Side-chain replacements in a nanobody modelled against Nosema thioredoxin

The target was thioredoxin from Nosema, with the sequence MPLTVYKYAKKEQVEEKIKSLQTGAVIVFGIRPCGPCTVLESFINSWRPEISINLFELKAPEFEDMEDYRKKFDLKLFPTVSIVDKNMKIVETQIIPGGNKNVFINLVMKHKSLFE

The starting nanobody, numbered sequentially along its chain, was QVQLVESGGGSVQAGGSLRLSCAASGYTISDLVIGWFRQAPGKEREGVAALSSRDDYTYYADSVKGRFTVSLDNAKNTVYLQMNSLKPEDTALYYCAAIDYDYSAGYRPDGYAYWGQGTQVTVSA

Predicted complex (target, then binder):
């Protein structure tokens, strides 16, 4: 499967998994309530990229450590997507207005070399 | 341009109830995410509740969960905050805030674009 989606409750699980993957990752940050978060999640469920991508859907309150990541990733508005390298260093972070799939795809594919 | 006007604040004894209103103009309220915030003197503004009108979804801070309820009246372009079982620590200036549906800031104030002037709630022991 070219897209693998991880949904963890704790930041330690996220960080351990990213370390183990040996590739970059896509982190999708969401909250409740957030209609555009739902729009983006629905697209991700149907998305079939032509390269292998590891994607982390972290949505408060199910993701319990969002406050720790608000400062780290400078999260103000949702949905927000970060591209990180294999060491979890932030490469780029963008707000995805309206959960717009084209803005999302463009961000991820701009950094496709991190996933290959 | 969105304009928000809060009303319904006042003084009440502990255990009492109040209903706050947030009337919107310049936008249809169902195209907004509405948040309720409060600020006690000397403290930072904190999130109380939020409503994504288009999703009919609500969020509540742990400190008010089970006591406060947010609701929407589309015909009046108004969001309500029903506050029950009020405690002295609920004393604060209460604000409604909004952002375009394309975004969510949840219960965090720093992402909201439009703010009302506030309505005072005072809960005596």
């Amino acid at each position: 499967m070219p897209l693998t989606v991880y949904k963890y409750a704790k930041k330690e699980q996220v960080e351990e998994k990213i370390k183990s993957l040996q590739t970059g990752a896509v982190i999708v940050f969401g909250i409740r309530p957030c209609g555009p978060c739902t729009v983006l999640e629905s697209f991700i469920n149907s998305w079939r990229p032509e390269i292998s991508i590891n994607l982390f859907e972290l949505k408060a309150p199910e993701f319990e450590d969002m406050e720790d990541y608000r400062k780290k990733f400078d999260l103000k508005l949702f949905p927000t997507v970060s591209i990180v390298d294999k060491n979890m260093k932030i490469v780029e972070t963008q707000i995805i207005p309206g959960g717009n799939k084209n803005v999302f795809i463009n961000l991820v594919m701009k950094h496709k070399s991190l996933f290959e | 341009q969105v304009q928000l006007v809060e009303s319904g604040g006042g003084s009440v004894q502990a255990g009492g109830s109040l209903r706050l209103s947030c009337a919107a103009s310049g936008y249809t309220i169902s195209d907004l995410v509405i948040g309720w915030f409060r600020q006690a003197p000397g403290k930072e503004r904190e999130g109380v509740a939020a409503l994504s009108s288009r999703d009919d979804y609500t969020y509540y801070a742990d400190s008010v969960k089970g006591r406060f309820t947010v609701s929407l009246d589309n015909a009046k372009n108004t969001v309500y905050l029903q506050m029950n079982s009020l405690k002295p620590e609920d004393t604060a200036l209460y604000y409604c805030a909004a952002i375009d549906y394309d975004y969510s800031a949840g219960y965090r104030p720093d992402g909201y674009a439009y703010w009302g002037q506030g309505t005072q709630v005072t809960v005596s022991a």

All structures and binding effects described here were computed, and none was measured.

The first candidate, Ala105Asp in the nanobody's CDR3, was predicted to behave as a compromised binder relative to the starting design, which served as the first template. Neither could be placed reliably on the target, so no contact accounted for the effect of the added charge.

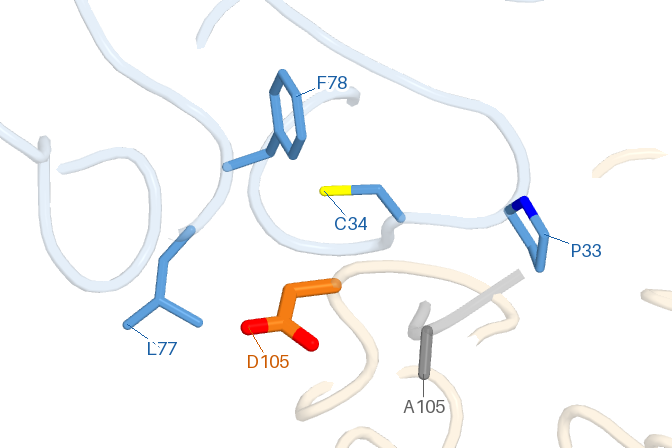
Ala105Asp near target Pro33, Cys34, Leu77 and Phe78, with the old binder overlaid on the new pose (old side chain gray, new orange, target residues blue). Each close-up shows one of several predicted models, with close polar atoms joined by dashes; only those that persist from model to model count as bonds in the text.

In silico, the affinity of Ala105Phe declined relative to the template. A large aromatic ring at this CDR3 position left the binding mode as uncertain as before.

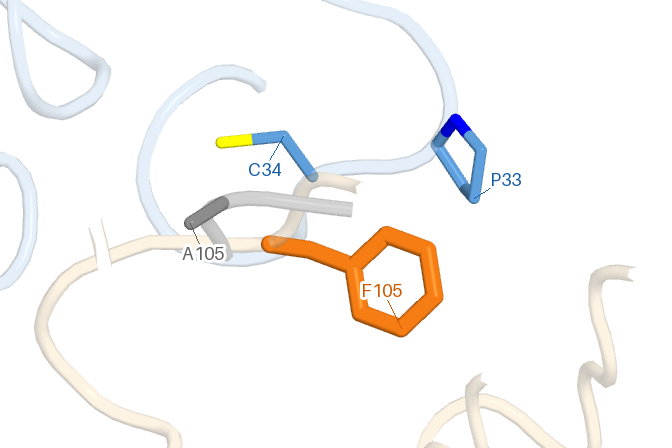
Ala105Phe near target Pro33 and Cys34, with the old binder overlaid on the new pose.

Predicted binding after Tyr103His, also in CDR3, was weaker. Histidine offers a smaller, more polar ring than tyrosine, but without a dependable pose the loss could not be traced to an interaction.

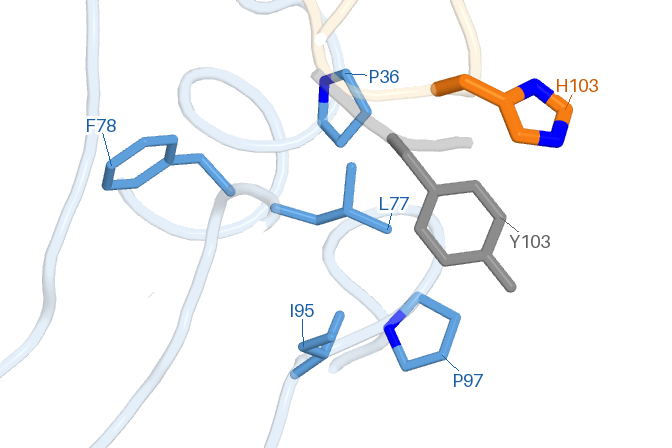
Tyr103His with target Pro36, Leu77, Phe78, Ile95 and Pro97.

With Asp110Ala, modelled binding suffered. The replacement removed a negative charge from CDR3, and the position of the nanobody on the target remained unresolved.

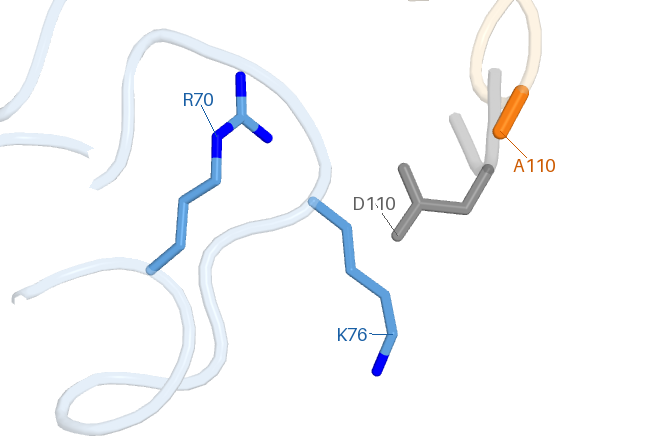
Asp110Ala with target Arg70 and Lys76.

Variant Ser52Asn/Tyr59Thr/Tyr107His, altered in both CDR2 and CDR3, was computed to be a poorer binder than the template. It yielded no trustworthy complex, and the effects of its replacements could not be separated.

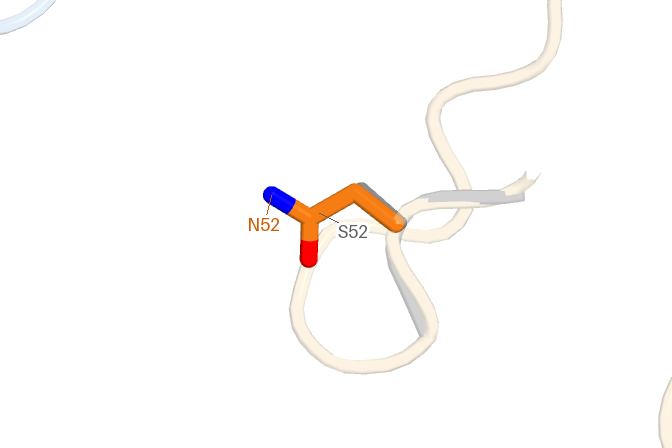
Ser52Asn, with the old binder overlaid on the new pose and no target residue near enough to draw.

The calculated affinity of Ala50Val/Tyr103Ser/Gly111Arg fell below that of the template. This candidate enlarged a CDR2 side chain, removed a CDR3 ring and added a positive charge, again without settling into a credible pose. The starting design remained the template.

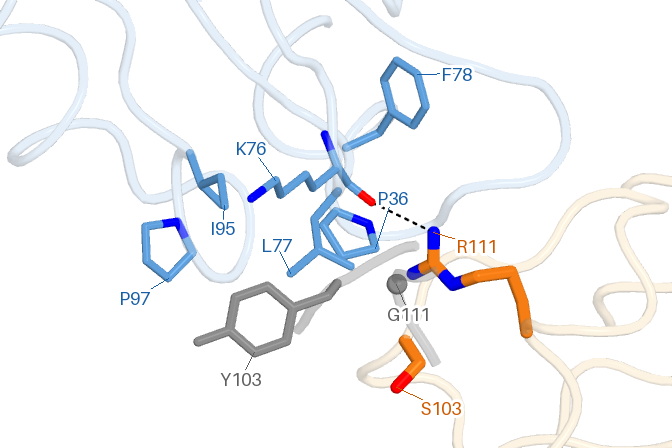
Tyr103Ser and Gly111Arg with target Pro36, Lys76, Leu77, Phe78, Ile95 and Pro97.

Binding after Ser52Asp, in CDR2, was predicted to be far stronger. The serine design had lacked a defined pose, whereas the nanobody now docked convincingly, with Asp52 resting against target Pro33 and hydrogen bonding to the backbone of target Gly35. That glycine lies at the start of a helix, where exposed amide groups and the helix dipole favor a negative charge, so the carboxylate plausibly anchored the loop there. This candidate became the template.

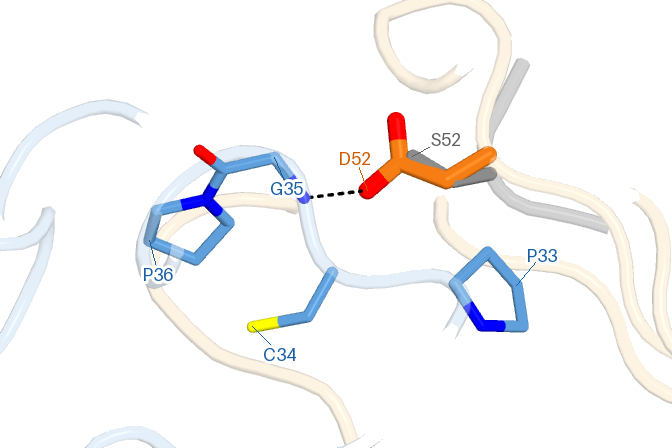
Ser52Asp with target Pro33, Cys34, Gly35 and Pro36.

On introducing Tyr107Trp into CDR3, computed binding suffered greatly. The template's tyrosine had lain against target Ile31 and formed a hydrogen bond with target Glu67, and with tryptophan the pose was no longer reliable. The larger ring, which lacks the hydroxyl, may have fitted poorly among the neighboring side chains of this template.

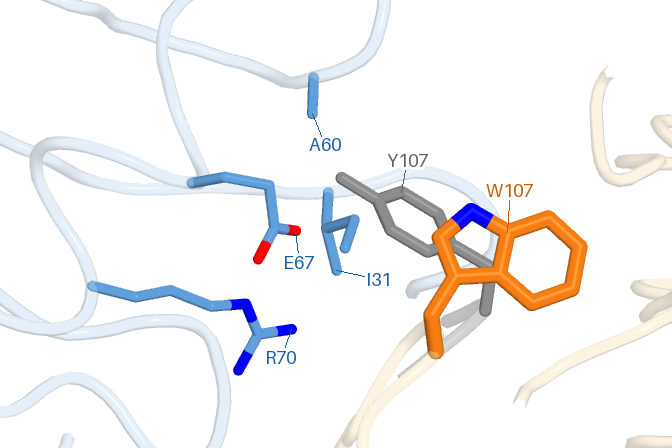
Tyr107Trp with target Ile31, Ala60, Glu67 and Arg70.

Variant Tyr107Arg behaved in the model as a severely compromised binder. Although arginine could in principle pair with target Glu67, no well-defined complex emerged. A flexible, charged side chain was probably a poor substitute for an aromatic face against target Ile31.

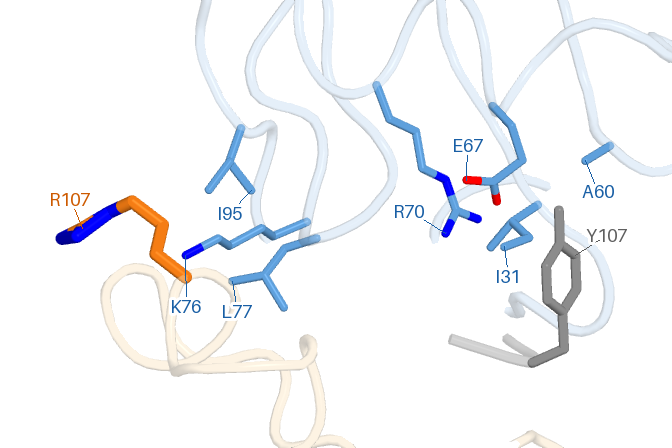
Tyr107Arg overlaid on the earlier design's pose, with target Ile31, Ala60, Glu67, Arg70, Lys76, Leu77 and Ile95.

In silico, the affinity of Asp102Phe/Gly106Gln/Tyr107Glu declined steeply, and the docking became uncertain. In the template's CDR3, Asp102 had met target Gly98 through packing and a main-chain hydrogen bond, while Gly106 had grazed target Ile31. Glutamate at 107 would have removed the ring and brought a like charge toward target Glu67, although any of the replacements could have caused the loss.

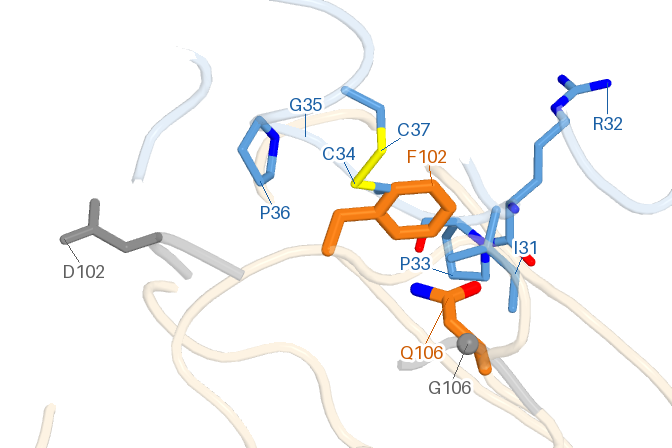
Asp102Phe and Gly106Gln overlaid on the earlier design's pose, with target Ile31 and residues Arg32 through Cys37.

Predicted binding after Asp52Thr was much weaker. Threonine only brushed target Pro33 and made no hydrogen bond to target Gly35, and the nanobody's Arg54 also lost its contact with that glycine. Together with the original serine, this suggested that a short, neutral hydroxyl side chain could not replace the carboxylate at the start of the helix.

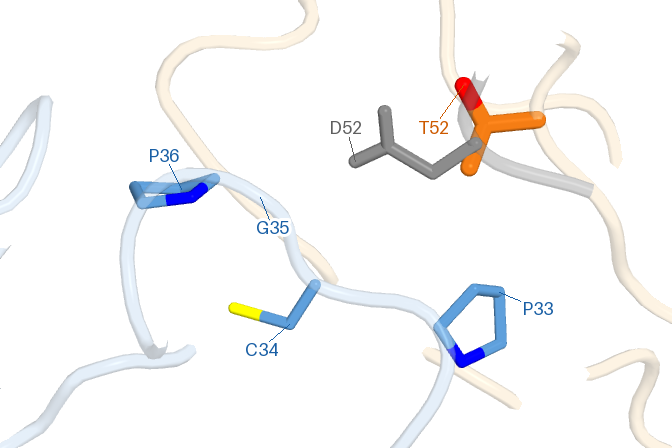
Asp52Thr with target Pro33, Cys34, Gly35 and Pro36.

With Asp55Val/Ser104Asp/Asp110Trp, modelled binding deteriorated sharply and no dependable pose remained. Asp55 in CDR2 had contacted target Pro33 and hydrogen bonded to the backbone of target Cys34. Ser104 in CDR3 had sat against that cysteine, bonding to the backbone of target Pro33 and, through its own main chain, to that of target Phe78. Asp110 had only skimmed target Lys76. Disruption of the backbone bonds was a likely cause, but no replacement was isolated.

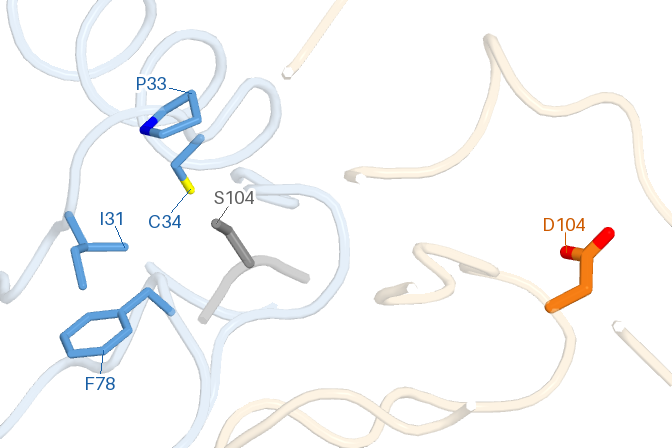
Ser104Asp overlaid on the earlier design's pose, with target Ile31, Pro33, Cys34 and Phe78.

Variant Arg108Tyr, in CDR3, was predicted to behave as an improved binder. The arginine had formed a salt bridge with target Glu67 but had also pressed against the like-charged target Arg70. Tyrosine kept the contact with Arg70 and additionally reached target Ile31. Relief of the repulsion and the added nonpolar contact apparently outweighed losing both the salt bridge and the hydrogen bond from the nanobody's Tyr107 to Glu67. The replacement joined Asp52 in the template.

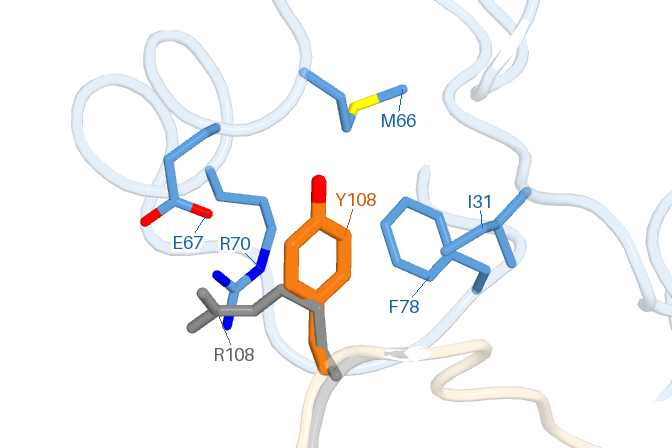
Arg108Tyr with target Ile31, Met66, Glu67, Arg70 and Phe78.

The computed affinity of Ala105Thr dropped far below that of the new template. Threonine, like alanine, only lightly touched target Ile31, Lys76, Leu77 and Phe78, but the nanobody's Ile99 lost its packing against Leu77. The branched side chain may have shifted CDR3, though the contacts explained little of so large a decline.

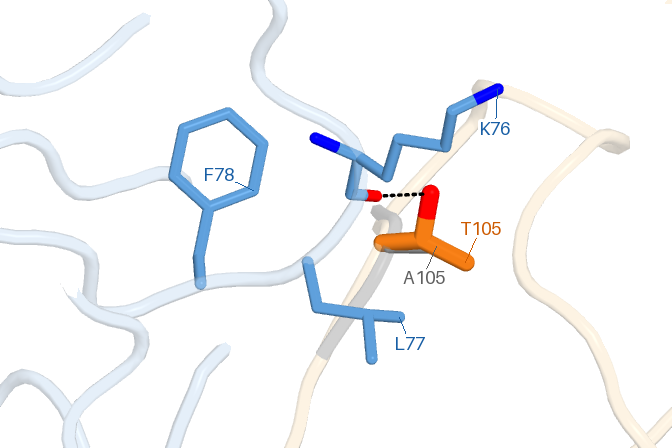
Ala105Thr with target Lys76, Leu77 and Phe78.

Binding after Gly106Asp was expected to be far weaker. The glycine had made only marginal contact with target Ile31, yet its replacement left the complex ill defined. CDR3 may have needed the backbone freedom of glycine, or there may have been no room for a charged group beside the isoleucine.

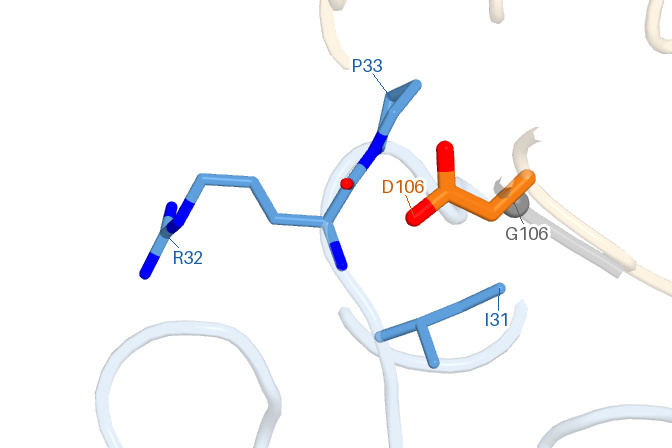
Gly106Asp with target Ile31, Arg32 and Pro33.

For Ala50Leu/Tyr103Arg/Tyr108Ser, predicted binding suffered heavily, and the pose again became unreliable. Ala50 in CDR2 had fitted against target Pro33, Tyr103 had covered target Leu77, Ile95 and Pro97, and Tyr108 had spanned target Ile31 and Arg70. Crowding at the first site and loss of aromatic packing at the others were all plausible, and their shares could not be distinguished.

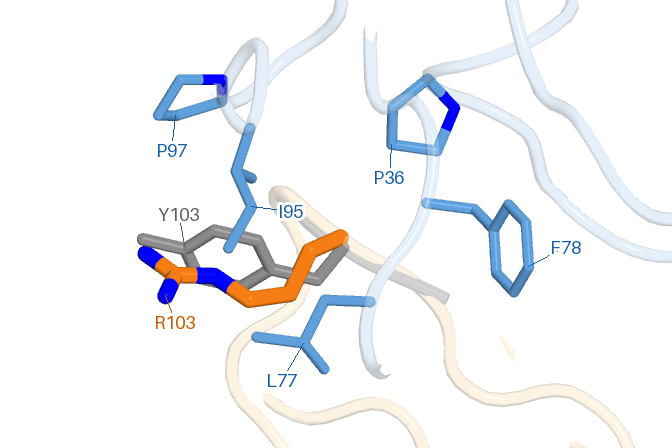
Tyr103Arg with target Pro36, Leu77, Phe78, Ile95 and Pro97.

Variant Asp55Trp was modelled as a much poorer binder than the template. Tryptophan lay against target Gly35 and Val39, giving up the aspartate's contact with target Pro33 and its hydrogen bond to the Cys34 backbone. In the same CDR2 loop, Arg54 left target Gly35, and Tyr57 moved onto that glycine from target Arg32 and Pro61. The bulky ring appeared to have displaced the loop, and the new packing did not compensate.

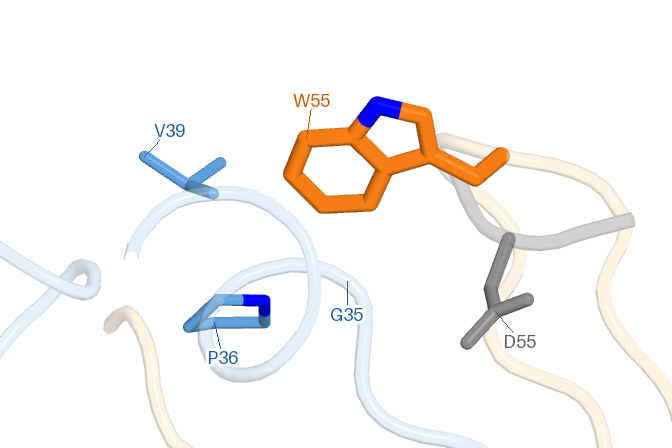
Asp55Trp near target Gly35, Pro36 and Val39, with the old binder overlaid on the new pose.

In silico, the affinity of Arg54Thr/Asp102Gln/Tyr107Trp improved over the template. Thr54 barely reached target Gly35, against which the arginine had packed, while Gln102 preserved the packing and main-chain hydrogen bond with target Gly98. Trp107 kept the contact with target Ile31 and extended to target Ala60 and Pro61. In CDR2, Asp55 gained contact with target Cys34, and Tyr57 exchanged target Pro61 for Pro33.

No single replacement could be credited, and all were carried forward. Tryptophan at 107 had been strongly unfavorable beside the nanobody's Arg108, when it displaced a tyrosine bonded to target Glu67. That bond was already absent from the present template, which may have lowered the cost, although the accompanying replacements could also have made the difference.

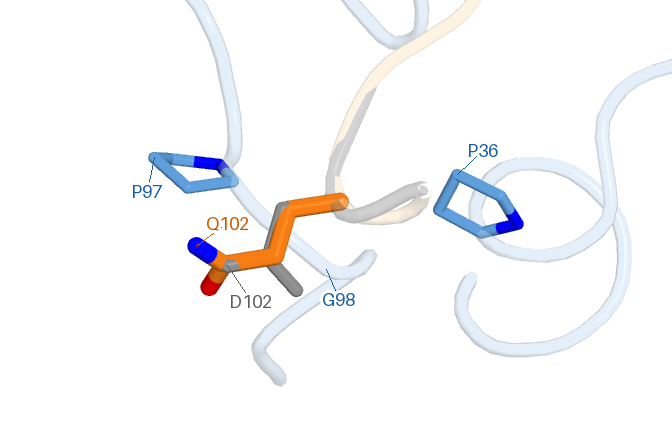
Asp102Gln with target Pro36, Pro97 and Gly98.

This last candidate, Ser52Asp/Arg54Thr/Asp102Gln/Tyr107Trp/Arg108Tyr relative to the start, was the best overall, with a confidently modelled interface and far stronger predicted binding than the starting nanobody.

Its sequence was QVQLVESGGGSVQAGGSLRLSCAASGYTISDLVIGWFRQAPGKEREGVAALDSTDDYTYYADSVKGRFTVSLDNAKNTVYLQMNSLKPEDTALYYCAAIDYQYSAGWYPDGYAYWGQGTQVTVSA

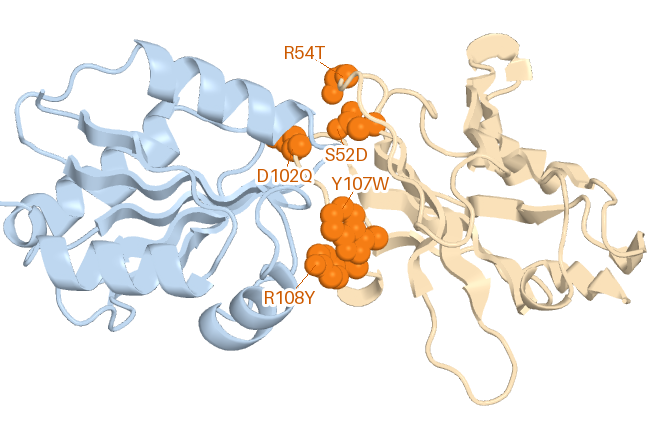
The final complex, with the target pale blue, the binder pale orange and the side chains that differ from the start as orange spheres.

Taken together, the predictions favored a binder that hydrogen bonded to the target backbone from Pro33 to Gly35. Aspartate at nanobody position 52 had the clearest support, with Asp55 and Ser104 supplying further bonds and Ala50 and Tyr57 lying against target Pro33. The main chain of CDR3 paired with target Phe78 through Ser104 and with target Gly98 through position 102, where either aspartate or glutamine preserved the bond.

The nonpolar surfaces were best matched by aromatic side chains: nanobody Tyr103 over target Leu77, Ile95 and Pro97, assisted by Ile99 at Leu77; Tyr108 against target Ile31 and Arg70; and a ring at 107 on target Ile31, with tryptophan acceptable only in the final context. Target Arg70 was better served by a neutral ring at 108 than by another arginine, and it formed a salt bridge with the nanobody's Asp110 in the final model. The predictions disfavored short hydroxyl side chains at nanobody position 52, bulk at 55, charge at 107, and enlargement of Ala105 or Gly106, however slight their contacts appeared.